Mutating a nanobody against a Caballeronia Fis family regulator

The target is a Fis family transcriptional regulator from Caballeronia, possibly one domain of it: MPVSKNRKKRASSSCATHRHKKQLYLPMSRTDVDEISLQFRLDFECIRQGRGDRRAALNMTSIALLVEFLTEAGYGGLSIELLRSVQERLSELLDHGVTTNEWKCSGTLVDELNEVVNEYDRQLRETRLQAIVAATQRLEKLIASTPDKLTSLRRICARL

The starting nanobody, numbered sequentially rather than by an antibody scheme, is: QVQLVESGGGSVQAGGSLRLSCVASGDTSSIRAVGWFRQAPGKEREGVAALNIRFGITYYADSVKGRFTVSLDNAKNTVYLQMNSLKPEDTALYYCAATTKLTLLLPLEELYDYWGQGTQVTVSA

The predicted pose of the binder on its target:
Amino acid sequence: MPVSKNRKKRASSSCATHRHKKQLYLPMSRTDVDEISLQFRLDFECIRQGRGDRRAALNMTSIALLVEFLTEAGYGGLSIELLRSVQERLSELLDHGVTTNEWKCSGTLVDELNEVVNEYDRQLRETRLQAIVAATQRLEKLIASTPDKLTSLRRICARL
Amino acid sequence: QVQLVESGGGSVQAGGSLRLSCVASGDTSSIRAVGWFRQAPGKEREGVAALNIRFGITYYADSVKGRFTVSLDNAKNTVYLQMNSLKPEDTALYYCAATTKLTLLLPLEELYDYWGQGTQVTVSA
């Protein structure tokens, strides 16, 4: 994997494009991962406090699927049993939320999501960006297969 | 606070090209991603193309891959959508959107905090 440790200032947009391609072979910087992680940890904190909503539930479902995709690609350590349990409970949550507009997670799901959130944080810090992008693009394609993101995520969770 | 203004929409024959522009103003240095969304009559709004500014990662809907290109001119705070080989099914109201949140999931409209007013693109057979 090519890595450039001592990059000099670059003068053109062609250099910026080249730099972006090279960064795909490296994990994201600590600062970038901290910024991404803050967003989903705040969503999870709302869920822990019983203040979760539709958006937070969708975000946690997306993260659980990304953790599984990365784990399938060789970049993770959570058991298949935990990932299946999380996805089944998330599918139930989304089904319930669609009919009732209630998005509160059970204590068991909260505990499982805590493990998933910590694993996603670890994956983001340790995994080359290219692999993170590939897993994300896989999810993006599955979501785009229907016009409704909520329906797409429910279907994906029910099948996996 | 970010403001977005689209322009460049219009009518064109199938096979033609248009370039949409989205000029950003206000706190533009905080923008992390920009996206183009479209809504055809009677349909849900969908993500068409997007750009993660931090990593240079792009998203394109399958229906537009190879025909549409998103790009950014930082000096002008302007995002472009170059649309080539246009088809009647590309007819829609096109929106520019931006987020200040660093994210890798680009086509999810829930992640975009700032939206333009939309510009109409009409493609006739």
């Amino acid at each position: 994997m090519p890595v450039s440790k001592n990059r000099k200032k670059r003068a053109s947009s062609s250099c910026a494009t080249h730099r972006h391609k090279k960064q795909l072979y490296l994990p994201m910087s600590r600062t970038d991962v901290d910024e991404i992680s803050l967003q989903f940890r705040l969503d999870f904190e709302c869920i822990r406090q019983g203040r979760g909503d539709r958006r937070a539930a969708l975000n946690m479902t997306s993260i659980a699927l990304l953790v599984e995709f990365l784990t399938e690609a060789g970049y993770g350590g959570l058991s298949i049993e935990l990932l299946r349990s999380v996805q089944e409970r998330l599918s139930e949550l989304l089904d319930h939320g669609v009919t009732t507009n209630e998005w509160k997670c059970s204590g068991t799901l909260v505990d499982e999501l805590n493990e998933v959130v910590n694993e996603y944080d670890r994956q983001l810090r340790e995994t080359r960006l290219q692999a993170i992008v590939a897993a994300t693009q896989r999810l993006e394609k599955l979501i785009a297969s229907t016009p409704d993101k909520l329906t797409s995520l429910r279907r994906i969770c029910a099948r996996l | 606070q970010v403001q977005l203004v689209e322009s460049g929409g219009g009518s064109v024959q199938a096979g033609g090209s248009l370039r949409l522009s989205c000029v950003a103003s206000g706190d533009t240095s905080s923008i992390r991603a920009v996206g183009w969304f479209r809504q055809a009559p009677g349909k849900e709004r969908e993500g068409v193309a997007a750009l993660n500014i931090r990593f240079g990662i792009t998203y394109y809907a399958d229906s537009v891959k190879g025909r549409f290109t998103v790009s950014l001119d930082n000096a002008k705070n302007t995002v472009y959508l170059q649309m080539n080989s246009l088809k009647p099914e590309d007819t829609a109201l096109y929106y520019c959107a931006a987020t200040t949140k660093l994210t890798l999931l680009l086509p999810l409209e829930e992640l975009y905090d700032y939206w333009g007013q939309g510009t109409q693109v009409t493609v006739s057979a």

All structures and outcomes here are a model's predictions, plausible but never measured.

Does L108F, in the binder's CDR3 loop, leave affinity intact?

Result: Yes, predicted affinity is intact. Leucine rests against target K149, and the larger phenylalanine also reaches I143. Meanwhile binder L105 loses contact with target L139 and E140, which may cancel the gain. The starting design is kept.

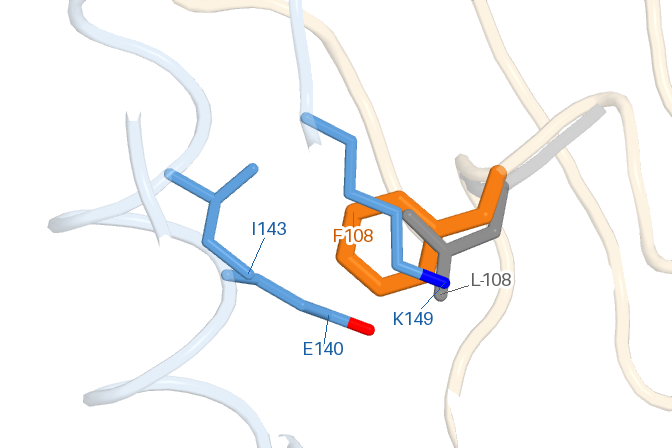
L108F beside target E140, I143 and K149, with the old side chain in gray, the new one in orange and target residues in blue. Throughout, dashed lines are the polar contacts of just the one model drawn; the discussion ignores those that don't recur across predictions.

Does a candidate with L105S+P107Y bind better or worse than the starting design?

Result: Neither, modelled binding is about the same. In CDR3, serine gives up most of leucine's contact with target T136, L139 and E140. Tyrosine keeps proline's contact with target E140, adds a backbone hydrogen bond to it and reaches A144, while binder Y59 leaves E140. Gains and losses may balance, and neither mutation is kept.

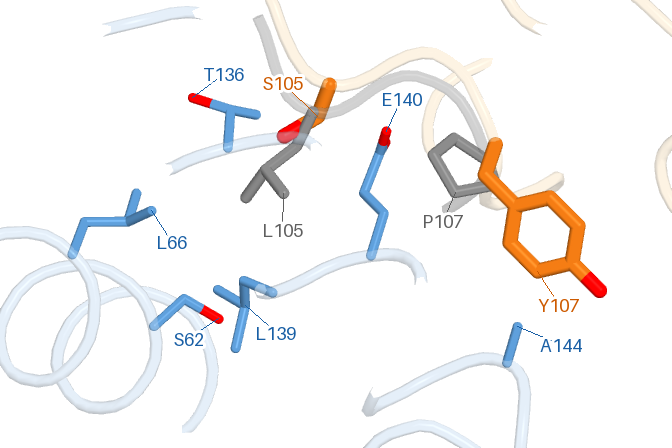
L105S+P107Y with target S62, L66, T136, L139, E140 and A144.

Is the nanobody a worse binder after L104A+L108W?

Result: Yes, it is predicted to bind worse. Alanine at CDR3 position 104 forms a backbone hydrogen bond to target T136 but loses leucine's hydrophobic contacts with M28 and I132. Tryptophan keeps target K149 and adds S62, L139 and I143, while binder L105 loses its packing. Either mutation could be responsible, and both are dropped.

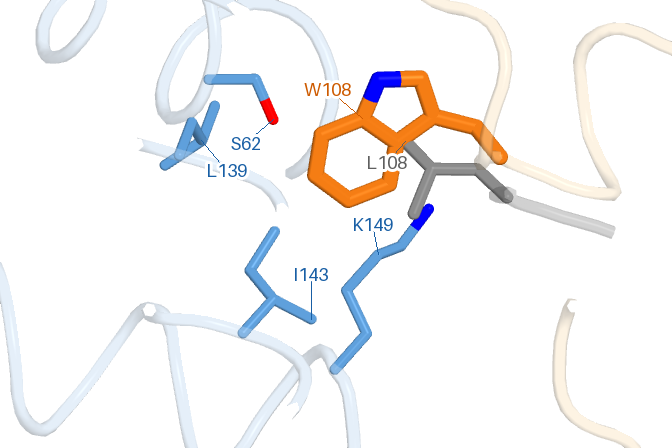
L108W with target S62, L139, I143 and K149.

Does affinity survive R54P+E110Q?

Result: No, predicted affinity drops sharply. Binder R54, in CDR2, forms a salt bridge with target D32, whereas uncharged proline only grazes H20 and Q23. In CDR3, E110 brushes target L58 and K149, and glutamine finds no lasting contact. The lost salt bridge is a plausible cause, though the mutations are not separated. Neither is kept.

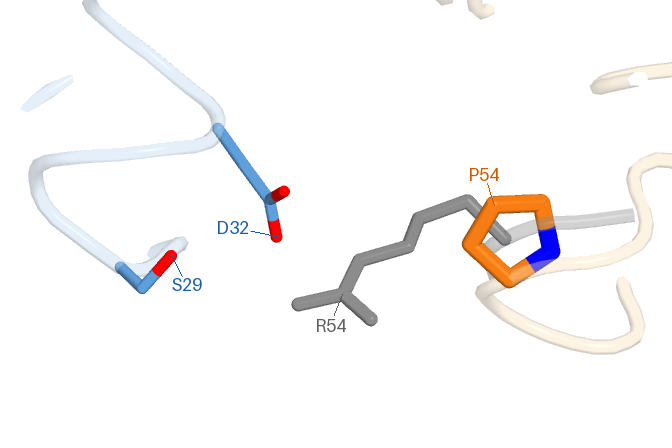
R54P in the binder, with target S29 and D32.

Would an I57V candidate bind better or worse than the starting design?

Result: Neither, it is expected to bind about equally well. Both branched hydrophobic residues sit against target V133 from this CDR2 position, so isoleucine's extra carbon seems dispensable. The starting design remains the best so far.

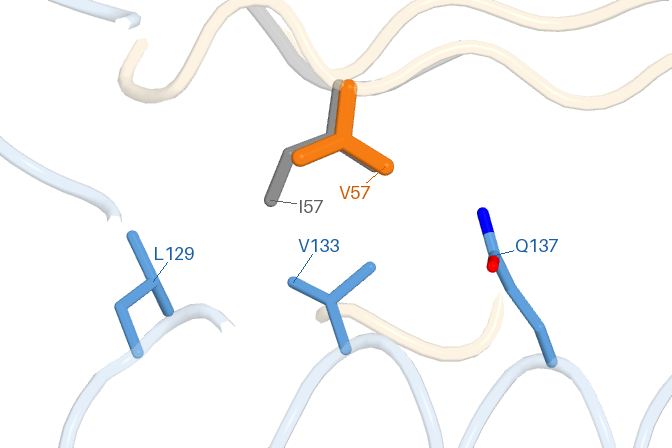
I57V with target L129, V133 and Q137.

Does F55H make this a worse binder?

Result: No, computed binding is about the same. Phenylalanine, in CDR2, lies against target M28, D32 and L129. Histidine keeps those contacts and adds a hydrogen bond to D32, suggesting that a more polar ring can serve here without offering an advantage. F55 stays.

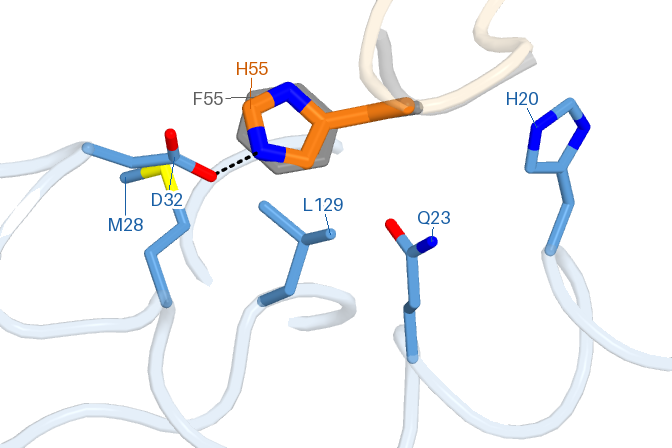
F55H with target H20, Q23, M28, D32 and L129.

Does I57V+L111H leave affinity unchanged?

Result: No, predicted affinity actually increases. Valine still meets target V133. In CDR3, L111 has no stable partner, but histidine's polar ring forms a hydrogen bond to target N59. Since I57V alone makes little difference, L111H probably supplies the gain. It comes despite binder L104 losing target I132 and binder K101 approaching the similarly charged target R55. This candidate, with both mutations, becomes the best design so far.

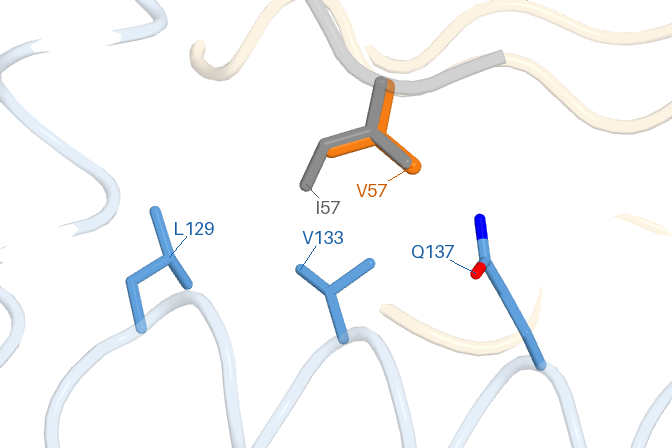
I57V, one mutation of the pair, with target L129, V133 and Q137.

With S29L added, does the nanobody bind better or worse than the best design so far?

Result: Neither, the prediction is about the same. At this CDR1 position, neither serine nor leucine holds a contact with the target, so the added hydrophobic surface apparently goes unused. The mutation is not kept.

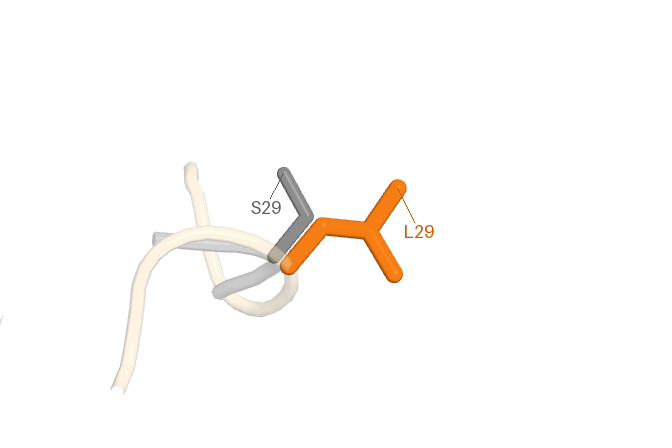
S29L in the binder, with no target residue near enough to draw.

Is an I53A+R54P candidate a worse binder than the best design so far?

Result: Yes, it is predicted to bind far worse. In CDR2, position 53 only brushes target H20 before and after. Proline gains a backbone hydrogen bond to H20 but loses arginine's salt bridge to target D32. Binder L105, E110 and H111 also lose their links to target E140, R54 and N59, respectively. Both candidates containing R54P fare very poorly, which implicates it without isolating it. The pair is discarded.

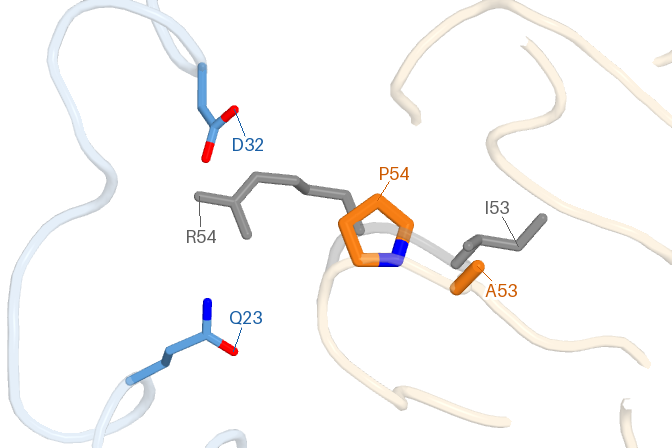
I53A+R54P with target Q23 and D32.

Does E110S preserve the binder's affinity?

Result: No, modelled affinity drops. In the best design so far, binder E110 forms a salt bridge with target R54, makes a backbone hydrogen bond to R55 and leans on R55 and L58. Serine merely grazes target K149. This basic patch seems to favor glutamate's reach and negative charge, and E110 stays.

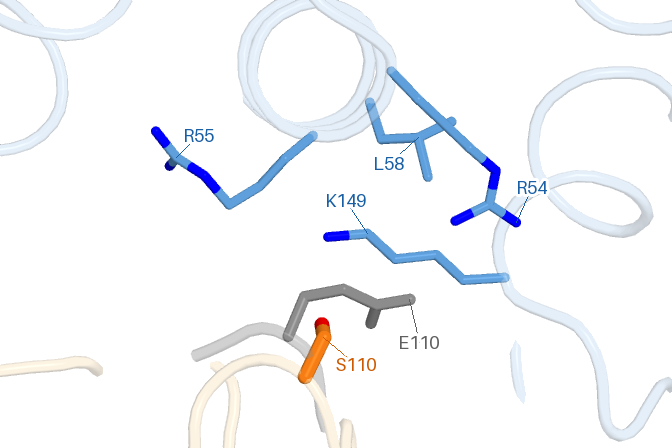
E110S with target R54, R55, L58 and K149.

Would I53Q+L102N bind better or worse than the best design so far?

Result: Worse; predicted binding falls steeply. Position 53 remains at the fringe, near target H20. In CDR3, L102 lies across target D32, E35 and I36, while asparagine retains only I36. Binder L105 and L108 also lose target L139 and I143, respectively. A polar amide may fit this helix face less well than leucine, although I53Q could contribute. Neither is kept.

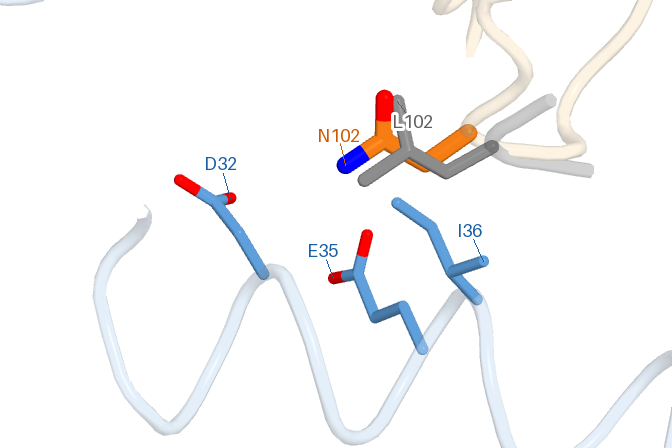
L102N with target D32, E35 and I36.

Is the nanobody a poorer binder after F55S+H111W?

Result: Yes, it is expected to bind far worse. Beforehand, F55 covers target M28, D32 and L129, and H111 hydrogen bonds to target N59. Afterward, the binder cannot be placed reliably, so there are no new contacts to interpret. Removing one ring or enlarging the other could each disrupt the fit. Both mutations are dropped.

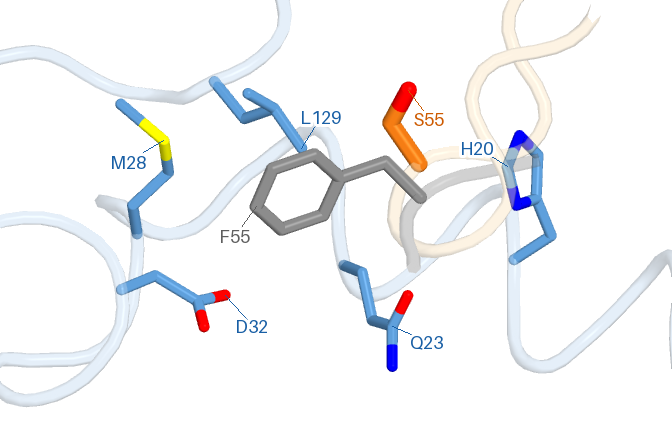
F55S with target H20, Q23, M28, D32 and L129.

Does P107S leave affinity where it is?

Result: No, computed affinity rises. Proline simply rests against target E140. Serine keeps that contact and hydrogen bonds to E140 through both backbone and side chain. Unlike proline, it has a backbone NH and a hydroxyl to offer a carboxylate, which plausibly explains the gain. Binder L104 also regains target I132, while binder L105 loses target L139. P107S joins I57V+L111H in the best design so far.

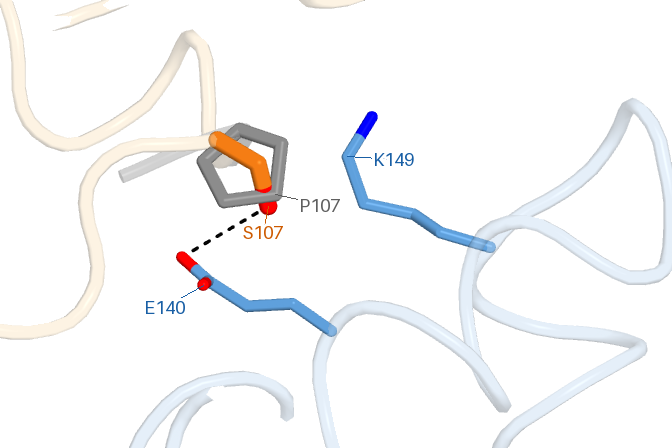
P107S with target E140 and K149.

Does a T100I candidate bind better or worse than the best design so far?

Result: Neither, predicted binding is about the same. Threonine and isoleucine both only skim target E35, so this CDR3 position appears peripheral. T100 is retained.

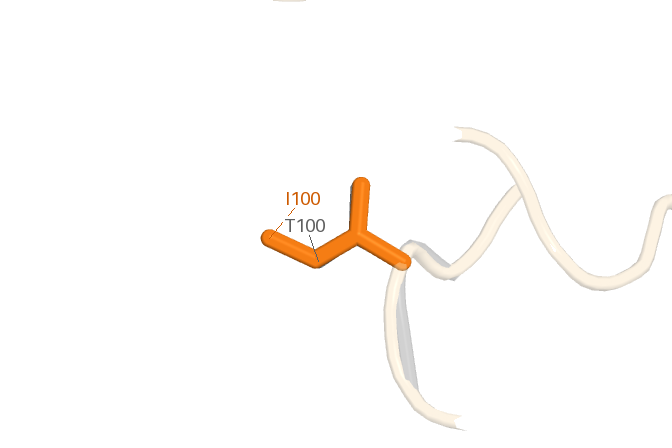
T100I, with no target residue close enough to show.

Is the binder weaker after F55M?

Result: Yes, it is modelled to bind worse. Methionine keeps target M28, D32 and L129 but misses Q23, which phenylalanine reaches in the best design so far. A new salt bridge from binder R54 to target E35 does not make up the difference. Given that histidine is tolerated, a flat ring may suit this site better than a flexible chain. F55 stays.

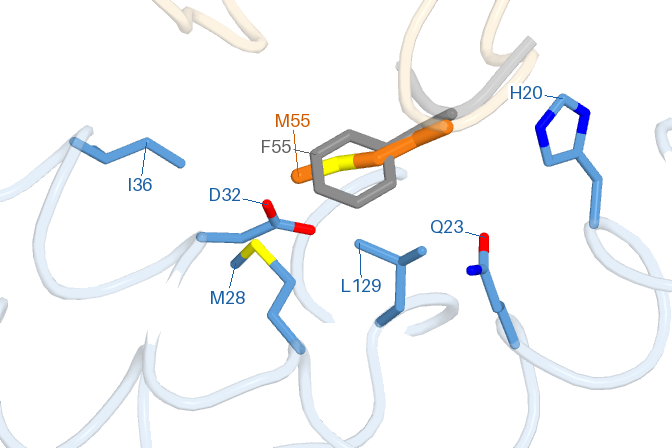
F55M with target H20, Q23, M28, D32, I36 and L129.

Is affinity intact after S107G?

Result: No, predicted affinity drops. Glycine keeps the backbone hydrogen bond to target E140 but loses serine's side-chain bond and packing. Binder L108, E110 and H111 lose contacts with target K149, R54 and N59, respectively, while binder E44 and L102 gain target P147 and Q39. The backbone bond alone seems insufficient, and glycine's flexibility may loosen CDR3. S107 stays.

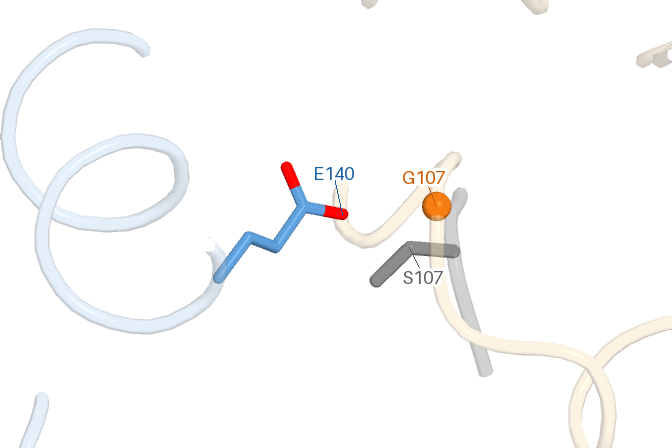
S107G with target E140.

Would L104I bind better or worse than the best design so far?

Result: Neither, expected binding is about the same. Leucine touches target M28, L129 and I132, and isoleucine shifts to I132, V133 and T136. Binder L108 and E110 gain contact with target L58, perhaps offsetting the loss of the side-chain hydrogen bond from S107 to target E140. The patch seems to accept either hydrophobic shape, and L104 is kept.

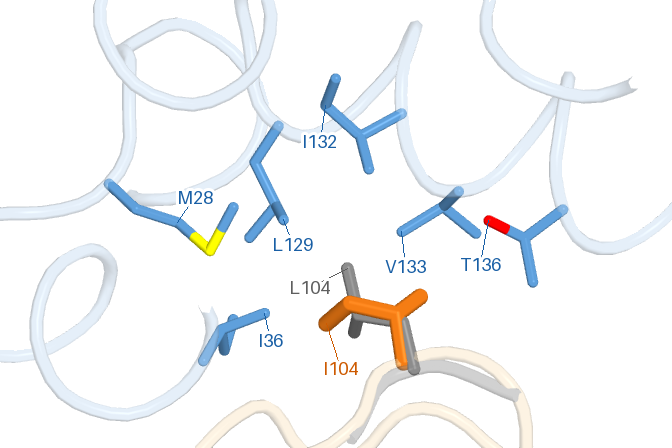
L104I with target M28, I36, L129, I132, V133 and T136.

The best design overall carries I57V+P107S+L111H. It is predicted to bind far better than the starting nanobody, and its interface is modelled with confidence.

Its sequence is: QVQLVESGGGSVQAGGSLRLSCVASGDTSSIRAVGWFRQAPGKEREGVAALNIRFGVTYYADSVKGRFTVSLDNAKNTVYLQMNSLKPEDTALYYCAATTKLTLLLSLEEHYDYWGQGTQVTVSA

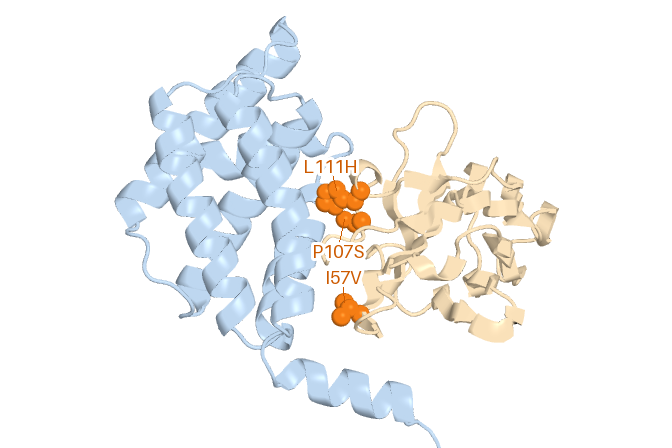
The whole final complex, with the target in pale blue, the binder in pale orange and the side chains of I57V+P107S+L111H as orange spheres.

Against this target, the predictions favor a hydrophobic center bordered by matched polar groups. The center calls for a ring at binder position 55, against target M28, D32 and L129, and leucine at 102, against target D32, E35 and I36. Leucine or isoleucine serves at binder 104, near target I132, and valine or isoleucine at binder 57, against target V133.

Around that center, they favor arginine at binder 54 for target D32, and glutamate at binder 110 for target R54 and K149. The predicted gains come with new hydrogen bonds, from serine at binder 107 to target E140 and, probably, histidine at binder 111 to target N59.

The predictions argue against the binder mutations F55M, S107G and E110S. They also cast doubt on R54P, L102N, F55S+H111W and L104A+L108W, though that evidence comes only from paired mutations. Extra hydrophobic bulk from S29L, T100I or L108F brings no clear predicted benefit.